User: The target is a bacterial DUF2917 domain-containing protein: MDLRLLAEGPSFRLVAASVHGILWLQTHFESEHWELLAEGHVIVSRSDAETLMFDASEAGLNVSPLPSLSPTQHA

The starting binder is a nanobody: DVQLVESGGGVVQPGGSLRLSCVASGYTVSEYVTGWYRQAPGKEREKVAHILSSGRTYYADSAKGRFTISRDESKNTVYLQMNSLRPEDTAAYYCRAFDIDDFSTYWGQGTLVTVSS

The predicted pose of the binder on its target:
């Protein structure tokens, strides 16, 4: 598992779960954010999450689907 | 059944234009991220453009100013308008759909674009 995306209200918390995940994210964030990335403290909008996960999954990173808090949850 | 069917590829002269279509079935195009990718012989596949579920668009540097991604929800179709085509745009073009909610990914079969003088 390289990346996880955790829903937190209207936003998402981006969590890198491997060194590969960290290094890939560093190509998408400025260096002042790299400590927050490593600690799993980066919050992103839905649009940013869509872009990041769209690109990460195509690049071959192992990404985790969420148990979503969205209104369309499977019941 | 999610399906993506590309069309609109062909042979065109440098400076010409083509519009690629990606017709989706099994889902609504505004619910997914859709992107266009291309792969030239002997090269790695690269993203050309994508359109988010919100309708916001993004372009690769090689495509900016020449290509436009758009969608028509009434036809459940995503387009790539390619203008000012160059020989280096020659590639197989693929559309890809992605759902952020479950990370499902779907690819079309590809459509071939040849830019040749």
């Amino acid at each position: 598992m390289d990346l996880r995306l955790l829903a937190e209200g209207p936003s998402f918390r981006l969590v890198a779960a491997s060194v590969h995940g960290i290094l890939w994210l560093q190509t998408h964030f400025e260096s002042e954010h790299w400590e927050l990335l490593a600690e799993g403290h980066v919050i992103v909008s839905r649009s940013d999450a869509e872009t990041l996960m769209f690109d990460a999954s195509e690049a071959g990173l192992n990404v985790s689907p969420l148990p979503s808090l969205s209104p369309t949850q499977h019941a | 059944d999610v399906q993506l069917v590309e069309s609109g590829g062909g042979v065109v002269q440098p400076g010409g234009s083509l519009r690629l279509s990606c017709v989706a079935s099994g889902y609504t195009v505004s619910e997914y991220v859709t992107g266009w990718y291309r792969q030239a012989p002997g090269k790695e596949r690269e993203k050309v453009a994508h359109i988010l579920s919100s309708g916001r668009t993004y372009y690769a540097d090689s495509a900016k100013g020449r290509f436009t991604i758009s969608r028509d929800e009434s036809k459940n179709t995503v387009y790539l308008q390619m203008n000012s085509l160059r020989p280096e745009d020659t590639a197989a073009y693929y559309c890809r759909a992605f759902d952020i909610d479950d990370f499902s990914t779907y690819w079309g079969q590809g459509t071939l674009v040849t830019v040749s003088s």

Where do they meet?

Advisor: The site is a helical stretch of the target, from Arg46 to Glu58, and a loop from Val63 to Pro67. Numbering runs sequentially along each chain, with no antibody scheme. All structures and binding outcomes here are computed, not measured.

User: The first round is S53D/R96G. Binder Ser53, in CDR2, hydrogen-bonds to target Glu50. Arg96, in CDR3, lies against target Phe54 and Glu58 and hydrogen-bonds to Ser57 and the Phe54 backbone. What is the predicted effect on binding?

Advisor: Decline. It is large, and no reliable pose emerges. Aspartate may repel target Glu50, and glycine removes the arginine's reach, but their effects cannot be separated here.

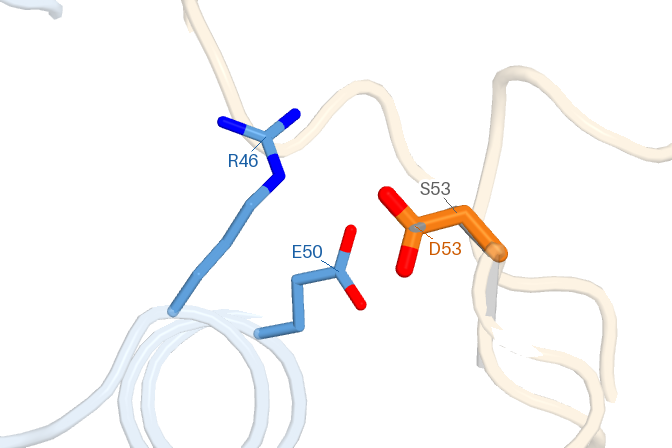
S53D laid onto the earlier pose near target Arg46 and Glu50, with the old side chain gray, the new one orange and target residues blue. These views use one predicted model apiece and draw its polar contacts as dashes; the text goes by what most predictions agree on, which may be fewer bonds.

User: Next is V33R. Binder Val33, in CDR1, rests against target Glu50 and Phe54. Where is the variant predicted to land relative to the incumbent, the best design so far?

Advisor: Far below it, with no dependable placement. Although arginine could pair with a glutamate, it is probably too long and polar for this spot beside target Phe54.

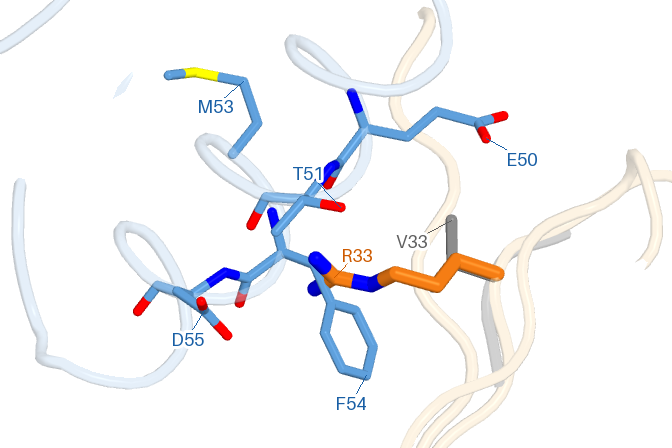
V33R laid onto the earlier pose, near target Glu50, Thr51 and Phe54.

User: In Y58F/F98H, binder Tyr58 of CDR2 only grazes target Thr51, while Phe98 of CDR3 sits against target Met53 and Phe54. Does this weaken the predicted interaction?

Advisor: Yes, severely, and the pose is uncertain. A polar histidine may suit those hydrophobic neighbours poorly, though the lost tyrosine hydroxyl could also matter.

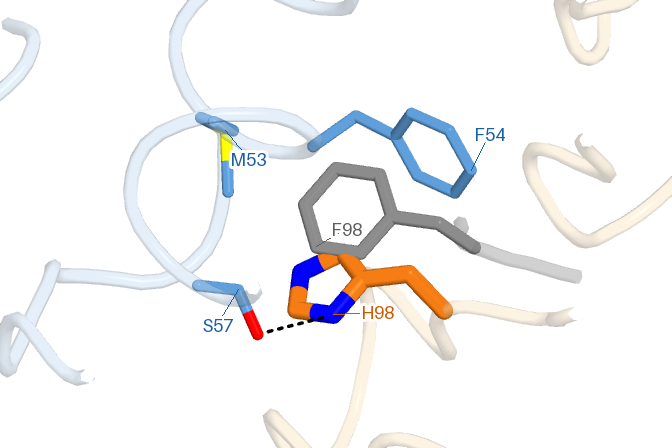
F98H beside target Met53, Phe54 and Ser57.

User: V33L/D101G changes the valine against target Glu50 and Phe54, plus CDR3's Asp101, which forms a salt bridge with target Arg46. What is the forecast?

Advisor: Decline. The drop is steep, with no trustworthy pose. Leucine may crowd the valine's space, while glycine gives up the salt bridge and may loosen CDR3. Either could be responsible.

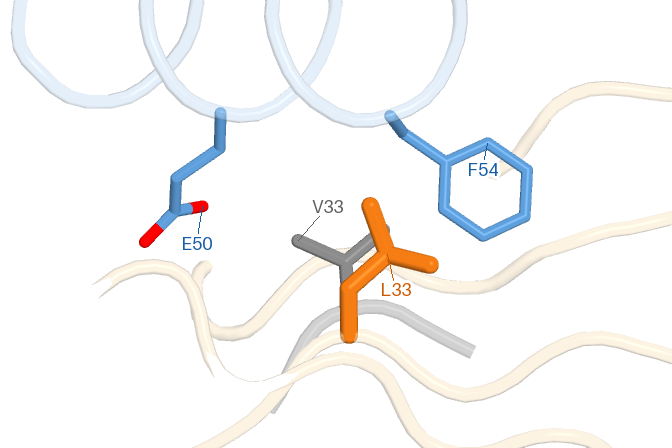
V33L beside target Glu50 and Phe54.

User: S53T/S104N alters the serine bonded to target Glu50 and a CDR3 serine with no lasting target contact. Where does the prediction place it?

Advisor: Above the incumbent, so both substitutions carry forward. Binder Thr53 keeps the hydrogen bonds to target Glu50 and also nestles against it, while Asn104 makes no stable contact. Binder Phe98 gains target Ser57, but the Asp101 salt bridge goes, as do the contacts of binder Ile100 and Phe103 with target Leu5. Threonine's added methyl is a plausible cause, though it is not tested alone.

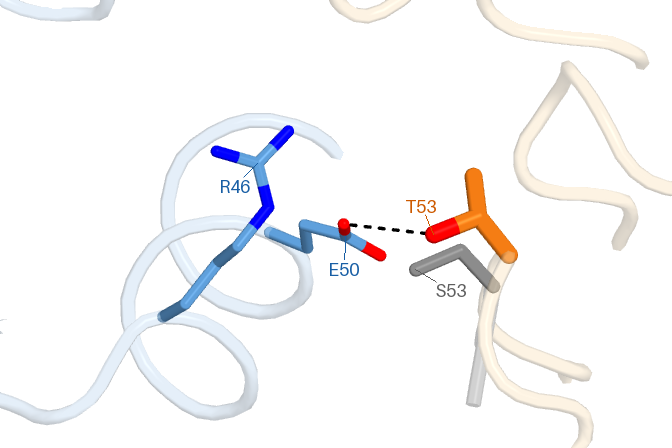
S53T beside target Arg46 and Glu50.

User: H50I/R96G changes CDR2's His50, which hydrogen-bonds to target Thr51 and touches Phe54, and the arginine spanning target Phe54, Ser57 and Glu58. Is binding expected to weaken?

Advisor: Yes, it weakens, and the pose shifts. Binder Ile50 keeps only target Phe54, and Gly96 holds nothing steadily. In the framework, Tyr37 leaves target Phe54 and Glu58 for Leu69, and Lys47 replaces Arg45 as the salt-bridge partner of target Glu58. The lost hydrogen bonds may have fixed the binder's position on the helix.

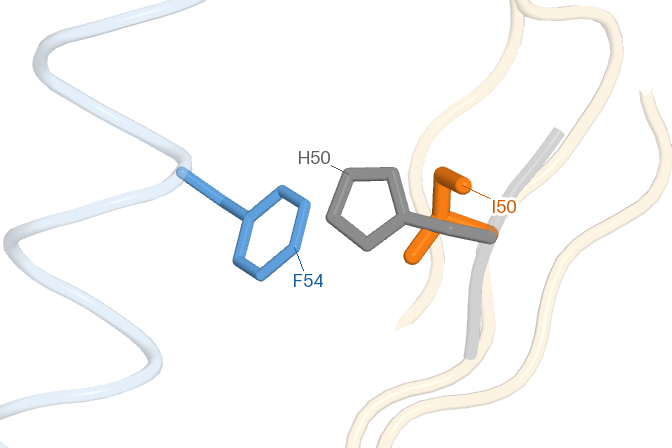
H50I near target Phe54, with the old binder laid onto the new pose.

User: F103M changes a CDR3 ring that contacts target Met53, Val63, Ser64 and Pro65. What is the computed consequence?

Advisor: Improvement. F103M joins the incumbent. Methionine touches the same residues, so the contacts don't explain the gain. Its flexible chain may fit more easily between helix and loop.

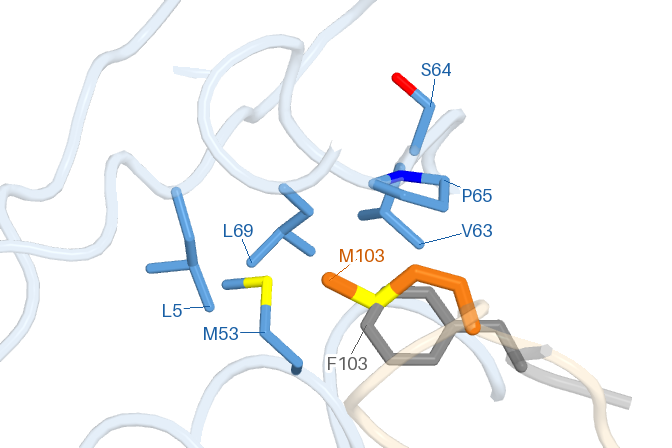
F103M beside target Met53, Val63, Ser64 and Pro65.

User: Now L52T. Binder Leu52, in CDR2, leans on target Ser47 and Glu50. How is it predicted to compare with the incumbent?

Advisor: On par, so leucine stays. Threonine keeps both contacts. Binder Ser54 gains a hydrogen bond to target Ser47, and binder Arg56 a salt bridge with target Asp48, without net benefit. This polar end of the site seems to tolerate either residue.

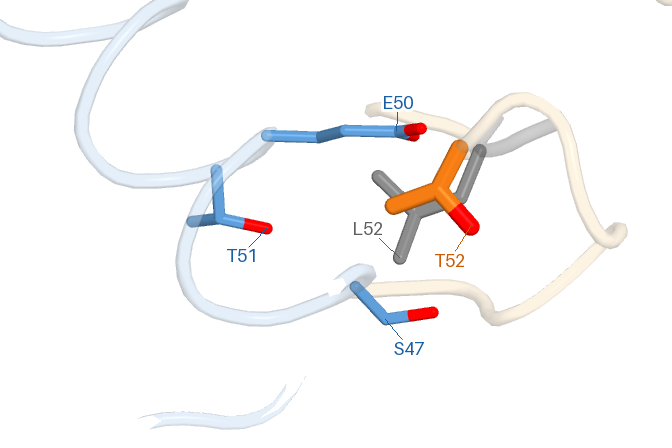
L52T beside target Ser47, Glu50 and Thr51.

User: M103H replaces the methionine against target Met53, Val63, Ser64 and Pro65. Does the modelled interaction weaken?

Advisor: No, it is essentially unaffected, and methionine remains. Histidine loses target Pro65 but hydrogen-bonds to the backbone of Val63 and Ser64. Those bonds may just offset the cost of burying a polar ring.

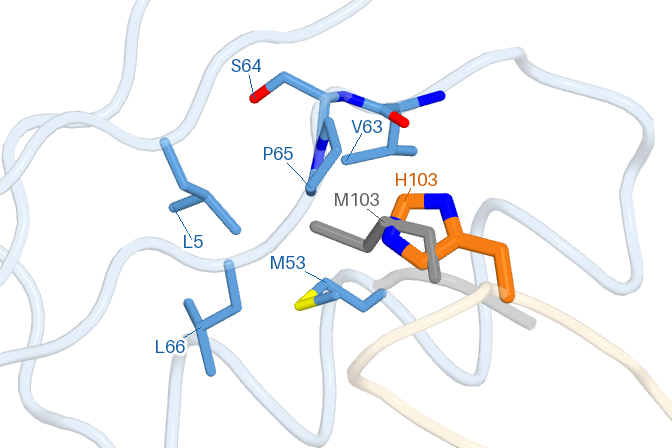
M103H beside target Met53, Val63, Ser64 and Pro65.

User: T53K/D101F changes the threonine bonded to target Glu50 and the aspartate that now just brushes target Pro65 and Leu69. A verdict on the prediction?

Advisor: Decline. It is a large one, leaving no credible pose. Lysine complements target Glu50 in charge but probably cannot copy a short hydroxyl side chain's geometry. The phenylalanine's share is unknown.

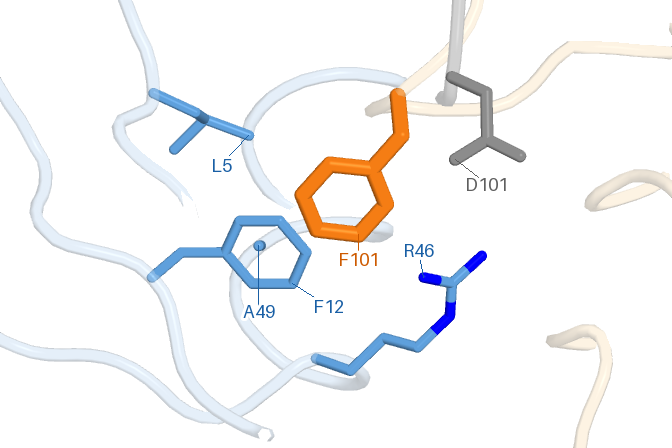
D101F laid onto the earlier pose, near target Leu5, Phe12, Arg46 and Ala49.

User: F98L changes the CDR3 ring lying against target Met53, Phe54 and Ser57. Where is it expected to land?

Advisor: Above the incumbent, and it is kept. Leucine retains target Met53 and Phe54 and lets go of Ser57. A smaller hydrophobic side chain may fit this patch more comfortably.

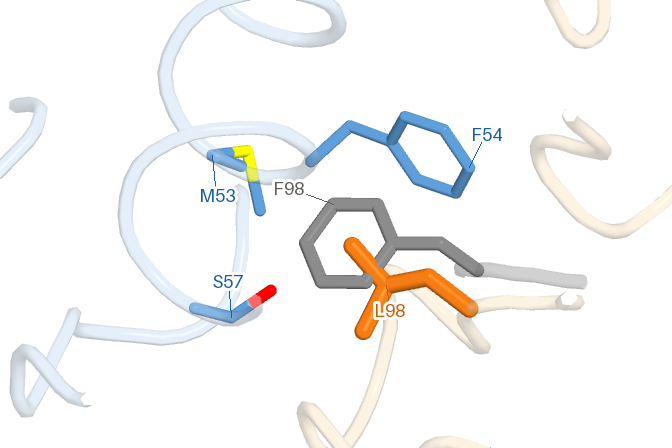
F98L beside target Met53, Phe54 and Ser57.

User: R96N changes the arginine that reaches target Phe54, Ser57 and Glu58. Does predicted binding suffer?

Advisor: Yes, greatly. The pose moves, asparagine finds no lasting contact, and binder Met103 loses target Ser64. Asparagine can donate hydrogen bonds but is probably too short to deliver them here.

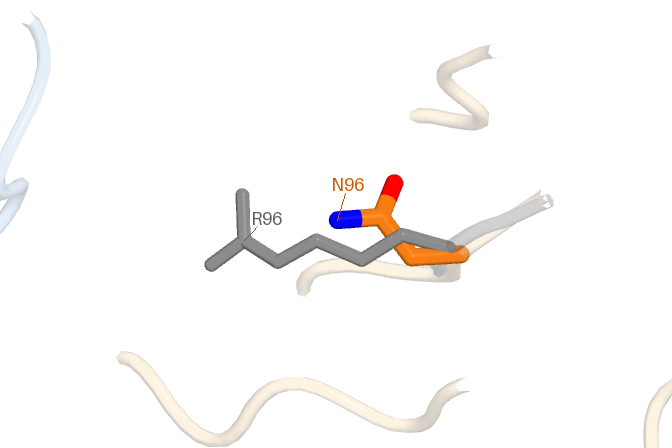
R96N with the old binder laid onto the new pose, and no target residue close enough to draw.

User: And R96G alone, at that same contact with target Phe54, Ser57 and Glu58? What is the predicted effect?

Advisor: Decline. The loss is large, and glycine only skims target Phe54. With the arginine's hydrogen bonds and packing gone, this substitution could by itself account for the earlier declines that include it.

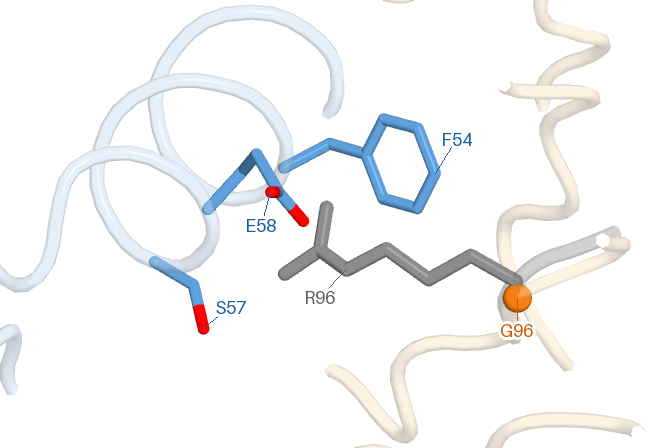
R96G beside target Phe54, Ser57 and Glu58.

User: R96L/L98R changes that arginine and the leucine against target Met53 and Phe54, swapping them. Where does it stand in the predictions?

Advisor: Far below the incumbent, without a reliable pose. The binder's net charge is unchanged, so placement seems to matter: leucine cannot make the arginine's hydrogen bonds, and the charge moves onto a hydrophobic patch.

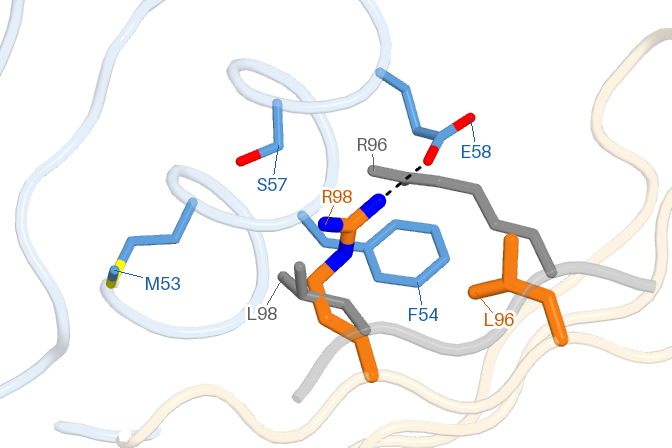
R96L/L98R beside target Met53, Phe54, Ser57 and Glu58.

User: T53Y replaces the threonine that touches and hydrogen-bonds to target Glu50. Is the interaction predicted to weaken?

Advisor: Yes, it weakens. Tyrosine makes only glancing contact with target Glu50, binder Val33 loses that residue too, and binder Met103 loses target Ser64. The hydroxyl likely sits too far out to bond as serine's and threonine's do.

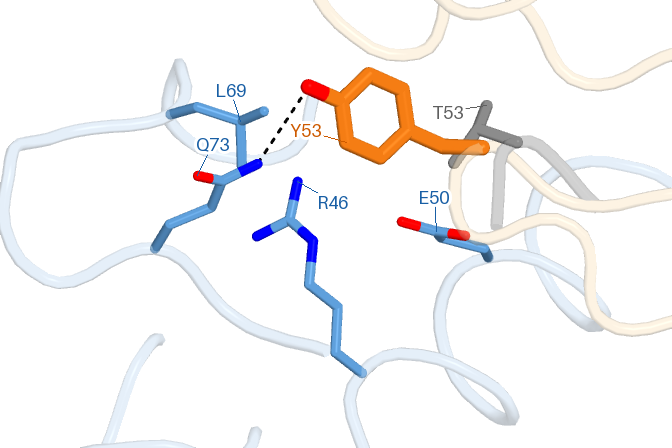
T53Y near target Arg46, Glu50, Leu69 and Gln73.

User: I100P/D101Y is in CDR3. Binder Ile100 now contacts target Glu50, Met53 and Leu66, with a backbone-to-backbone hydrogen bond to Leu66. Asp101 lightly touches target Pro65 and Leu66. What is the forecast?

Advisor: Improvement. Both substitutions carry forward. Proline keeps the bond and contact with target Leu66 but gives up Glu50 and Met53. Tyrosine hydrogen-bonds to target Arg46 and rests on Leu66, while binder Met103 loses target Ser64. Proline may stiffen CDR3 and tyrosine may bridge helix and loop, but neither is tested alone.

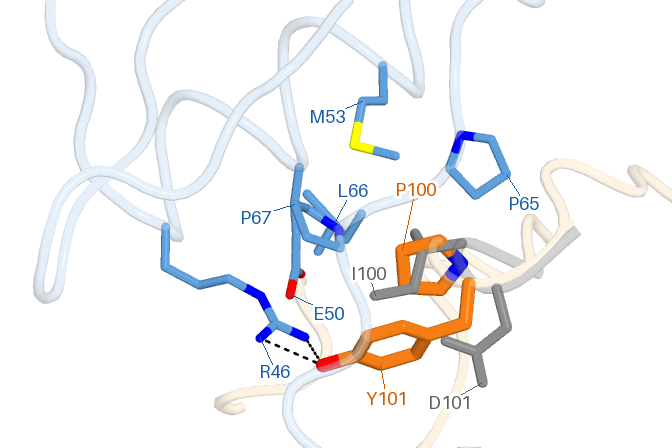
I100P/D101Y beside target Arg46, Glu50, Met53 and Leu66.

User: R56K/R96S changes a CDR2 arginine that grazes target Ser47 and the CDR3 arginine on target Phe54, Ser57 and Glu58. Where is it predicted to land?

Advisor: Below the incumbent. Lysine still only grazes target Ser47, and serine keeps just a faint touch on Phe54. Binder Thr105 gains a hydrogen bond to target Ser57, evidently not enough. Given the earlier rounds, losing Arg96 is the likelier cause.

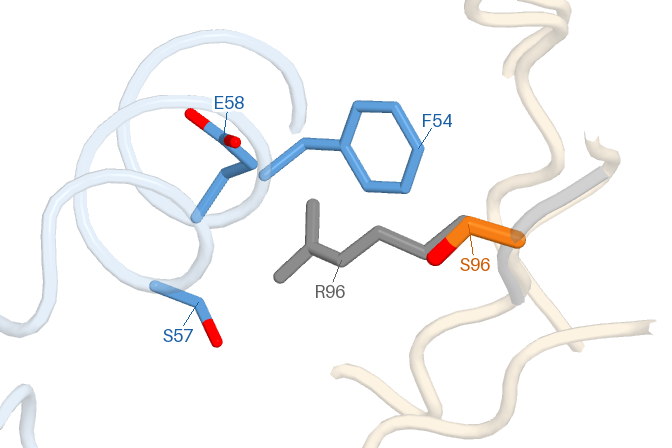
R96S beside target Phe54, Ser57 and Glu58.

User: Which design is best overall?

Advisor: The one carrying S53T/F98L/I100P/D101Y/F103M/S104N. It is predicted to bind far better than the start, with a confidently modelled interface.

Its sequence is: DVQLVESGGGVVQPGGSLRLSCVASGYTVSEYVTGWYRQAPGKEREKVAHILTSGRTYYADSAKGRFTISRDESKNTVYLQMNSLRPEDTAAYYCRALDPYDMNTYWGQGTLVTVSS

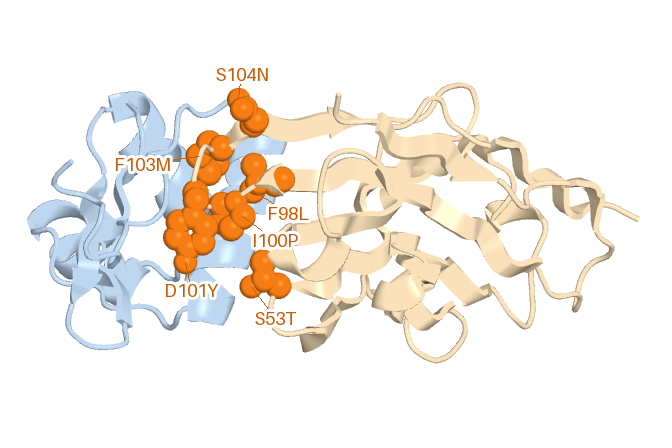
The final complex, with the target pale blue, the binder pale orange and side chains that differ from the start as orange spheres.

User: What does this target want from a binder?

Advisor: The predictions favor a binder built around target Phe54, surrounded by binder Val33, Tyr37, Lys47, His50, Arg96 and Leu98. Arg96 has the strongest support, apparently for its length and hydrogen bonding, since every variant lacking it falls behind. Framework Arg45 and Lys47 pair with target Glu58 and Asp55, though neither is varied.

Target Glu50 favors a small hydroxyl side chain at binder position 53. Near target Met53, leucine at 98 and methionine at 103 are favored over phenylalanine, with histidine doing about as well at 103. Binder Pro100 and Tyr101 are favored as a pair, engaging target Leu66 and Arg46, and position 52 accepts leucine or threonine.

The predictions argue against replacing Arg96, enlarging Val33, or putting bulk or charge at 53 or polarity at 98, although some of that evidence comes only from paired substitutions.